Designing a minibinder for a DUF1127 protein

How does a binder cover a greasy surface that has charged groups along its edge? The target, a DUF1127 domain-containing protein from Cognatishimia, places leucines and isoleucines beside glutamates, an aspartate and a histidine. Burying hydrocarbon is generally favorable, while taking water away from a charge is costly unless a polar partner replaces it.

Target sequence: MAQAITNIETDFGFARRVQAFIATYREARLEQQKFNETFRELNGLSDRELADIGIRRGDIEDIARAHVAGK

The starting minibinder has 94 residues and meets the target with two helices and its opening loop.

Starting sequence: SESIEDYTPAERKQAIKELKGDKKFFKRKKKAYKKYLKEAKAELKAAEAAGGKDSKKEVAELKDEIRRAKRVIRVLNILIEVADFIIAATKALD

Here is the predicted structure of the unmutated complex.
């Protein structure tokens, strides 16, 4: 039951795939308000919750940027 | 650092396969959190009906748990949307 956190910490592959995609895009125009809203939603999770779903707090900015870019 | 545009077609296909796996993981977690949310809501209803001594504190704690679970579900939806977007954008490079 308690194993998920250590496994999640060693496998952050989704964040790497997001980062590879963002590296393709240049200075895409971001809607600042929507970025802040997405960032706040992700950043409002605890470290335990983030680890449970396989992301790190340091990954949140890139994920929020990708989300807004896809809108 | 390495751009997805620099991938070979085989590497792009593998990336799409992995993103589909990420989606399955997020959907599985979402289902688990929805079950937890349903159970927490039932527990809240029971605590409110019981009344009792310090039910006010128990009710407040359950409401917080429900609020946090709802946020996790919203974040999981965001992750699924990001995965879908990247898959579509990667396929468009063909």
């Amino acid at each position: 039951m308690a194993q998920a956190i250590t496994n999640i910490e060693t496998d952050f592959g989704f964040a790497r795939r997001v980062q590879a995609f963002i590296a393709t895009y240049r200075e895409a125009r971001l809607e600042q308000q929507k970025f802040n809203e997405t960032f706040r939603e992700l950043n409002g999770l605890s470290d335990r919750e983030l680890a449970d779903i396989g992301i790190r707090r340091g990954d949140i900015e890139d994920i929020a940027r990708a989300h807004v870019a896809g809108k | 650092s390495e751009s997805i545009e620099d991938y070979t077609p085989a590497e792009r296909k593998q990336a799409i396969k992995e993103l589909k796996g990420d989606k399955k993981f997020f959907k599985r977690k979402k289902k688990a959190y929805k079950k937890y949310l349903k159970e927490a809501k039932a527990e809240l209803k029971a605590a409110e009906a019981a009344g009792g001594k310090d039910s006010k504190k128990e009710v407040a704690e359950l409401k917080d748990e429900i609020r946090r679970a709802k946020r996790v579900i919203r974040v999981l939806n965001i992750l699924i949307e990001v995965a879908d977007f990247i898959i579509a954008a990667t396929k468009a490079l063909d």

Every complex described here is a computed model, and every binding outcome is a prediction drawn from such models, not a measurement. Each round makes changes to the reference, the best design so far, and is judged against it.

1. What follows from Ile4→Met/Glu81→Pro? In the binder's loop, Ile4 rests against target Thr24 and shares a backbone hydrogen bond with it, while Glu81, in the second helix, hydrogen-bonds to target His67 and pairs with target Lys71. The predicted effect is negative, and the reference stays. Met4 keeps the old contacts and adds target Ala20, but Pro81 has no lasting partner. Lost polar contacts and proline's disruption of a helix are plausible causes, though neither change is tested alone.

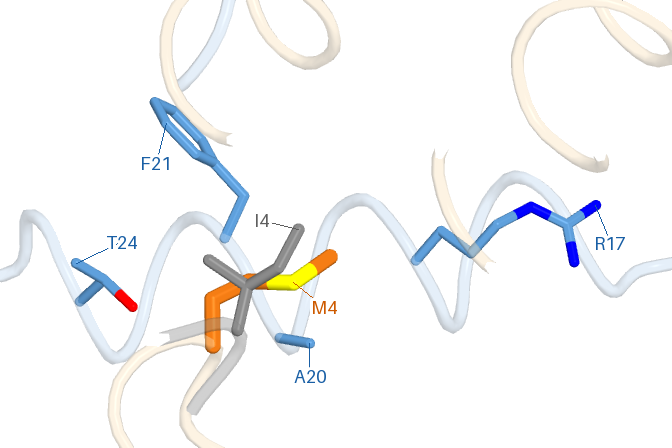
Ile4→Met beside target Arg17, Ala20, Phe21 and Thr24, with the old side chain gray, the new one orange and the target's residues blue. These views use one predicted model apiece and draw its polar contacts as dashes; the description keeps to bonds found in a majority of the models.

2. Does Phe85→Met matter, given that this second-helix ring lies against target Phe21, Ala69 and Gly70? Predicted binding is essentially unchanged, so the phenylalanine remains. Methionine settles against target His67 instead, and contacts rearrange around target Arg17. A flexible nonpolar chain can apparently stand in for the ring.

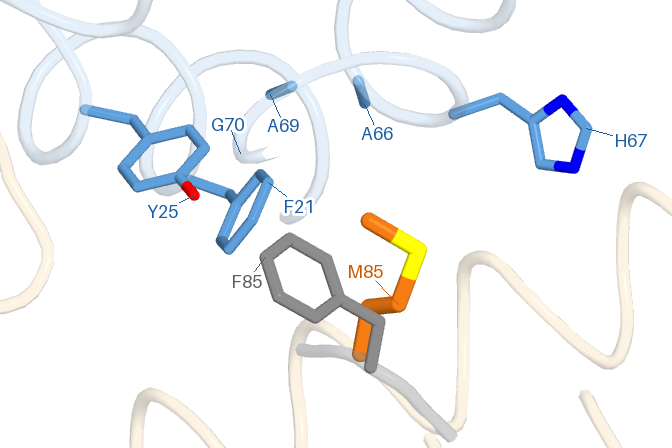
Phe85→Met with target Phe21, His67, Ala69 and Gly70.

3. How does Asp22→Tyr/Lys45→Ala/Ile66→Val fare? Asp22, in the binder's first helix, touches target Phe14 and forms a salt bridge with target Arg17; the other two positions have no stable target contact. The variant is a better predicted binder and becomes the reference. Tyr22 gives up the salt bridge but spreads over target Ile8, Gly13 and Phe14 and hydrogen-bonds to target Asp11, while Ala45 and Val66 stay out of the interface. A broad ring tipped with a hydroxyl may suit this mixed patch, but the gain belongs to the three changes together.

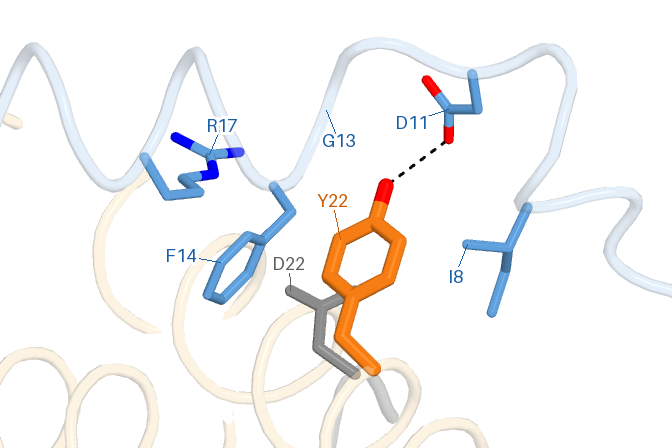
Asp22→Tyr among target Ile8, Asp11, Gly13, Phe14 and Arg17.

4. What about Glu18→Asn/Ile80→Met? Glu18, in the first helix, makes a salt bridge with target Arg17, and Ile80, in the second, has no regular partner on the target. The pair is predicted to strengthen binding, and both changes are carried forward. Asn18 only grazes Arg17, and Met80 gains no contact, so the contacts do not explain the improvement.

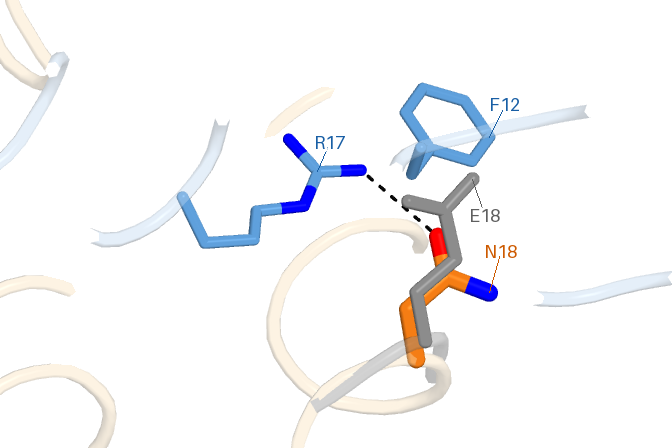
Glu18→Asn near target Phe12 and Arg17.

5. Will Glu2→Asp register, at a loop position that just brushes target Ala20? The predicted effect is neutral, and the reference is kept. Asp2 lightly touches target Ala20 and Ala23. Keeping the same charge at the fringe probably alters little.

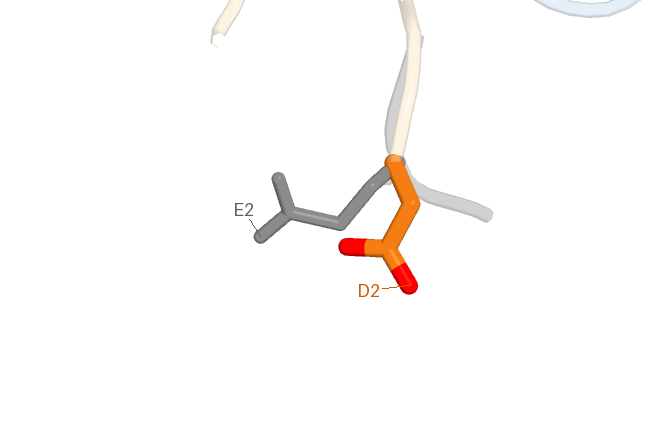
Glu2→Asp, with no target residue near enough to draw.

6. What happens with Lys29→Glu/Arg71→Ile? Lys29, in the first helix, forms a salt bridge with target Asp52. Arg71, in the second, forms one with target Glu41 and lies along target Gly44 and Leu45. The variant is far inferior by the score and is dropped. It cannot be placed reliably on the target, so its contacts are unknown. A likely reason is that two positive charges leave an acidic surface, one replaced by a charge that would repel Asp52.

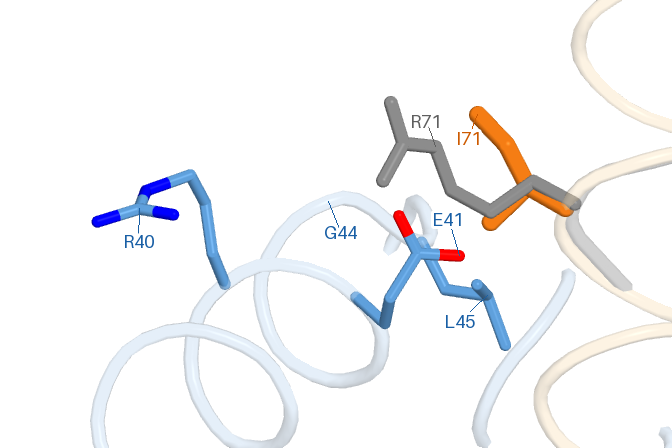
Arg71→Ile, overlaid on the earlier design's pose, with target Arg40, Glu41, Gly44 and Leu45.

7. And Arg71→Leu alone, where the arginine meets target Glu41, Gly44 and Leu45? This is predicted to weaken binding, so Arg71 stays. Leucine touches the same residues but cannot form the salt bridge. The position seems to need a polar tip as well as a hydrocarbon stem.

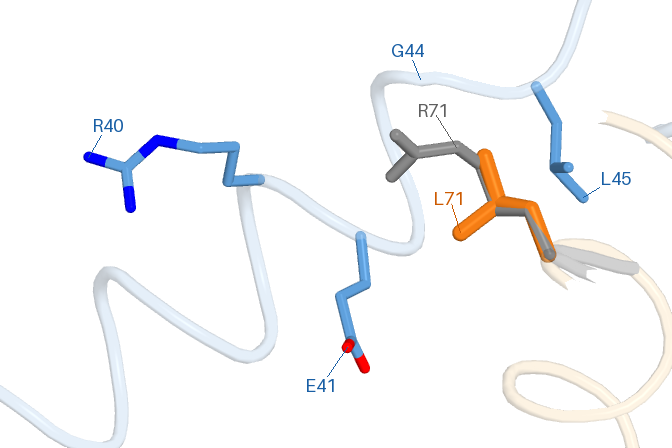
Arg71→Leu beside target Arg40, Glu41, Gly44 and Leu45.

8. Where does Glu2→Ile/Leu76→Val/Leu79→Phe lead? Glu2 skims target Ala20, while in the second helix Leu76 contacts target Ile53 and Leu79 contacts target Phe14, Ile55 and Ile63. The result is a poorer predicted binder and is set aside. Ile2 remains peripheral, Val76 still reaches Ile53, and Phe79 adds target Leu42 and Ile53, but binder Ile78 loses target Thr38. The larger ring may crowd its neighbors, or valine may fill its space less well. Touching more residues does not guarantee a better fit.

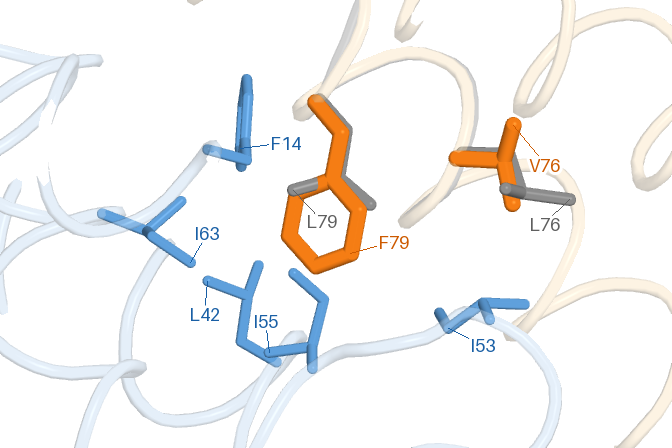
Leu76→Val/Leu79→Phe with target Phe14, Leu42, Ile53, Ile55 and Ile63.

9. What does Leu19→Lys do to a first-helix position that leans on target Phe14 and Arg17? The predicted effect is positive, making this the new reference. Lys19 holds no persistent target contact, and the binder shifts: its Phe85 moves off target His67 and Lys71 and onto target Ala69. Lysine may prefer water to the neighborhood of a ring and another positive charge, favoring a different seating, but the contacts alone do not account for the gain.

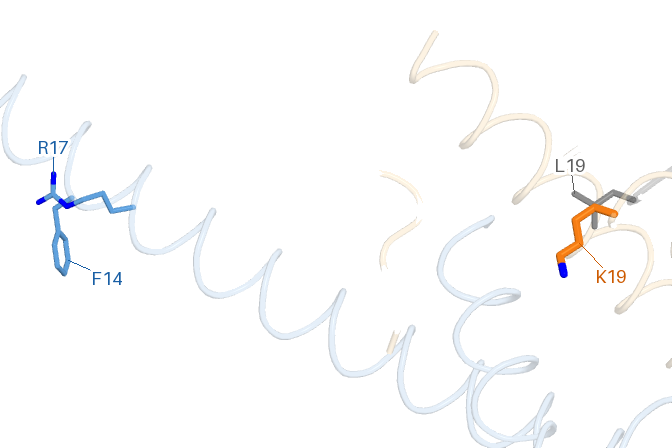
Leu19→Lys near target Phe14 and Arg17.

10. How does the interface respond to Lys29→Glu/Tyr33→Asn/Val82→Ile? Lys29 engages both the charge and the backbone of target Asp52, Tyr33 hydrogen-bonds to the same aspartate from a turn away, and Val82 sits against target Ala66 and His67. The predicted effect is strongly negative, and none of the changes is kept. No dependable pose emerges. As in round 6, a glutamate facing Asp52 is suspect, although it comes with other changes both times.

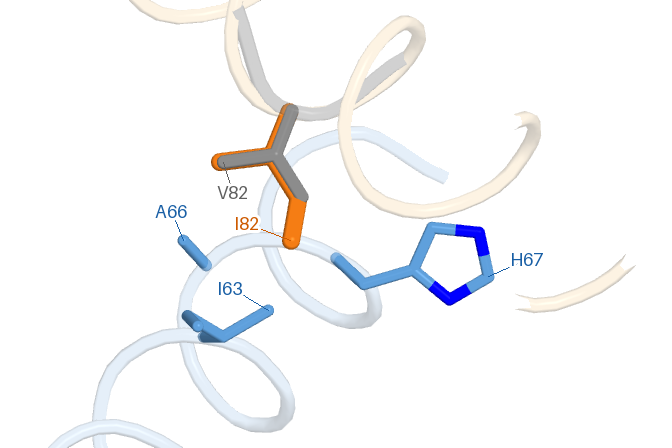
Val82→Ile, overlaid on the earlier design's pose, with target Ile63, Ala66 and His67.

11. What should we expect of Tyr33→His/Glu81→Ala/Phe85→Leu? Tyr33 and Glu81 hydrogen-bond to target Asp52 and His67 respectively, and Phe85 covers target Ala69 and Gly70. This is a far poorer predicted binder, and the reference stands. His33 and Ala81 scarcely reach the old partners, and Leu85 retains only Gly70. Since methionine is tolerated at position 85 in round 2, the missing hydrogen bonds may matter most, but reduced packing could contribute.

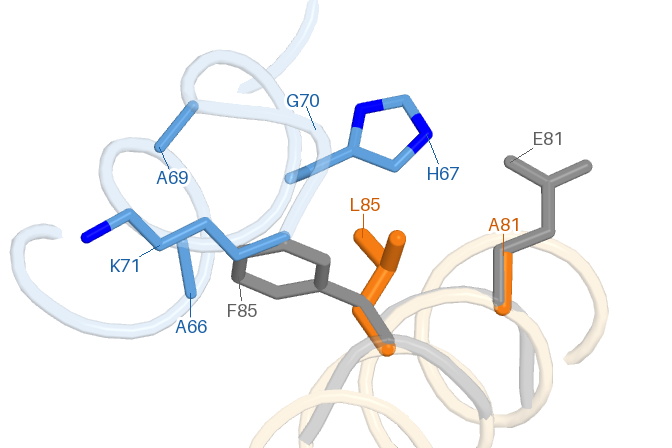
Glu81→Ala/Phe85→Leu with target Ala66, His67, Ala69, Gly70 and Lys71.

12. What comes of Phe25→Leu/Leu76→Pro/Ile78→Val? Phe25 and Leu76 converge on target Ile53 from different helices, and Ile78 nestles against target Thr38, Leu42 and His67. These changes are predicted to weaken binding greatly and are discarded. The modelled placement is too uncertain to read contacts from. Proline probably disturbs the second helix, and the two smaller side chains may leave gaps.

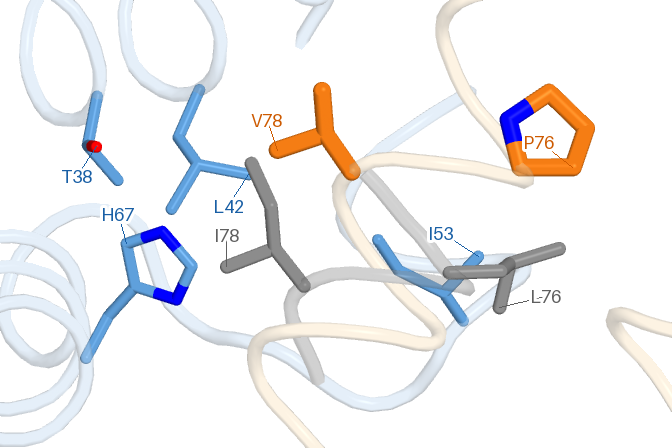
Leu76→Pro/Ile78→Val, overlaid on the earlier design's pose, with target Thr38, Leu42, Ile53 and His67.

13. How does Arg71→Leu behave in the present reference, where the arginine lies along target Gly44 and Leu45 and hydrogen-bonds to the Gly44 backbone? It is again inferior by the score and is not adopted. Leucine contacts target Glu41 and Leu45, but its side chain offers no hydrogen bond. Together with round 7, this suggests that arginine's polar end is useful whether it meets a carboxylate or the backbone.

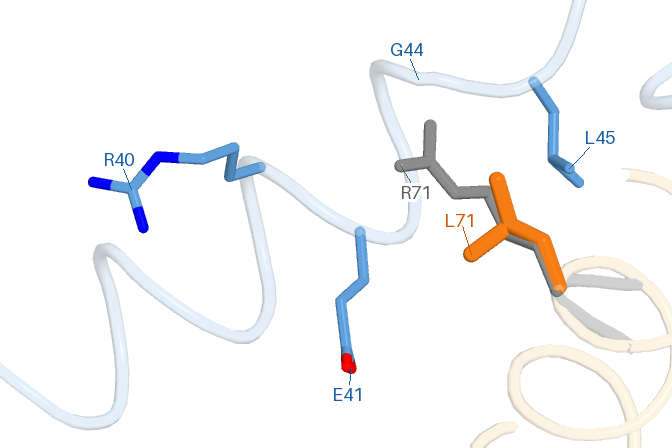
Arg71→Leu with target Arg40, Glu41, Gly44 and Leu45.

14. Does Glu5→Ala make a difference, at a loop residue now without a consistent target contact? The two designs are about level by the score, and Glu5 is retained. Alanine finds no partner either, which probably explains the indifference.

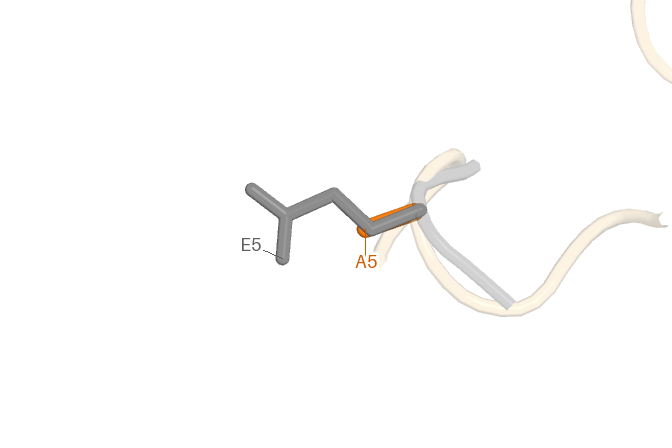
Glu5→Ala, with no target residue close enough to show.

15. What is the effect of Phe25→Asn/Ile78→Ser, when Phe25 meets target Ile53 and Ile78 meets target Thr38, Leu42 and His67? By the score the variant is far inferior, so the reference holds. It yields no trustworthy pose. Small polar side chains would presumably cover these largely nonpolar partners poorly, though the share of each change is unknown.

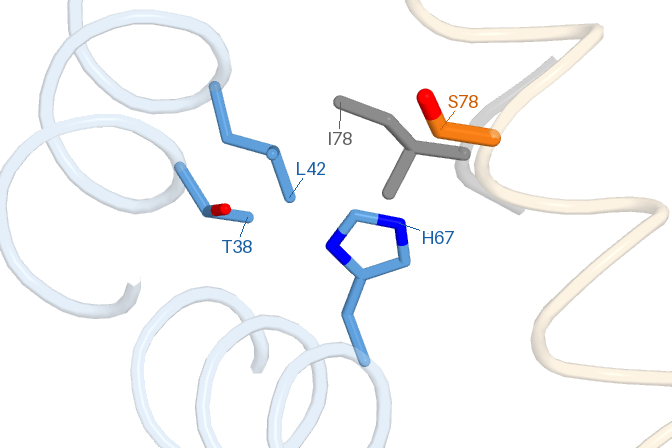
Ile78→Ser, overlaid on the earlier design's pose, with target Thr38, Leu42 and His67.

16. What does one more carbon do in Val75→Leu, where the second-helix valine sits against target Glu41, Leu42 and Leu45? The predicted effect is strongly negative, and valine stays. Leucine keeps those partners, but binder Val72 loses target Glu49 and binder Ile78 loses target Leu42. The longer side chain probably acts as a wedge, holding its neighbors off the surface.

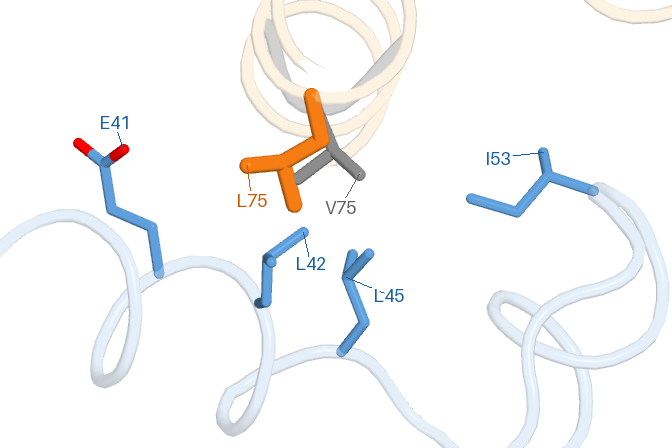
Val75→Leu among target Glu41, Leu42, Leu45 and Ile53.

The best design overall is the reference from round 9, carrying Glu18→Asn/Leu19→Lys/Asp22→Tyr/Lys45→Ala/Ile66→Val/Ile80→Met. It is a far better predicted binder than the start, and its interface is modelled with confidence. None of the changed residues, not even Tyr22, is among its steady contacts, so their benefit may be indirect.

Final sequence: SESIEDYTPAERKQAIKNKKGYKKFFKRKKKAYKKYLKEAKAELAAAEAAGGKDSKKEVAELKDEVRRAKRVIRVLNILMEVADFIIAATKALD

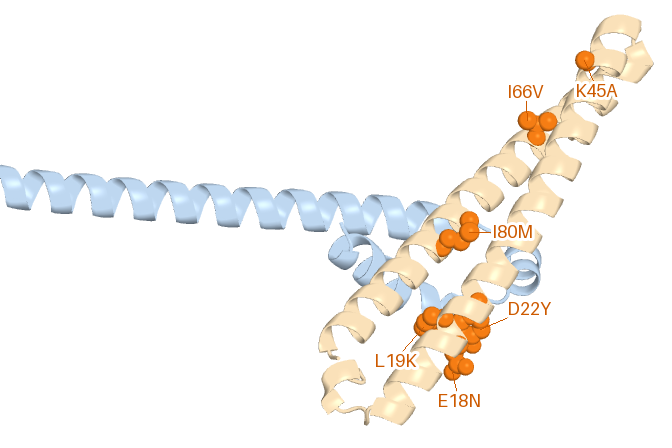
The whole final complex, with the target pale blue, the binder pale orange and the side chains that differ from the start as orange spheres.

What, then, does this target want? The predictions favor a closely fitted nonpolar center: binder Val75 and Ile78 around target Leu42, binder Phe25 and Leu76 on target Ile53, and binder Leu79 on target Ile55 and Ile63. Binder Val82 and Phe85 extend it toward the target's C-terminus. Around that center they favor positive charges and hydrogen-bonding groups: binder Lys29 and Tyr33 at target Asp52, binder Arg68 at target Glu49, binder Arg74 at target Glu41, binder Arg71 at the target's Gly44 backbone, and binder Glu81 at target His67.

Single changes give the clearest advice for the binder, favoring compact valine at 75, arginine at 71 and lysine at 19, each over leucine. Combined changes argue, less specifically, against proline in the second helix, a negative charge at 29, loss of the hydrogen bonds at 33 and 81, smaller or polar residues at 25 and 78, and resizing the leucines at 76 and 79.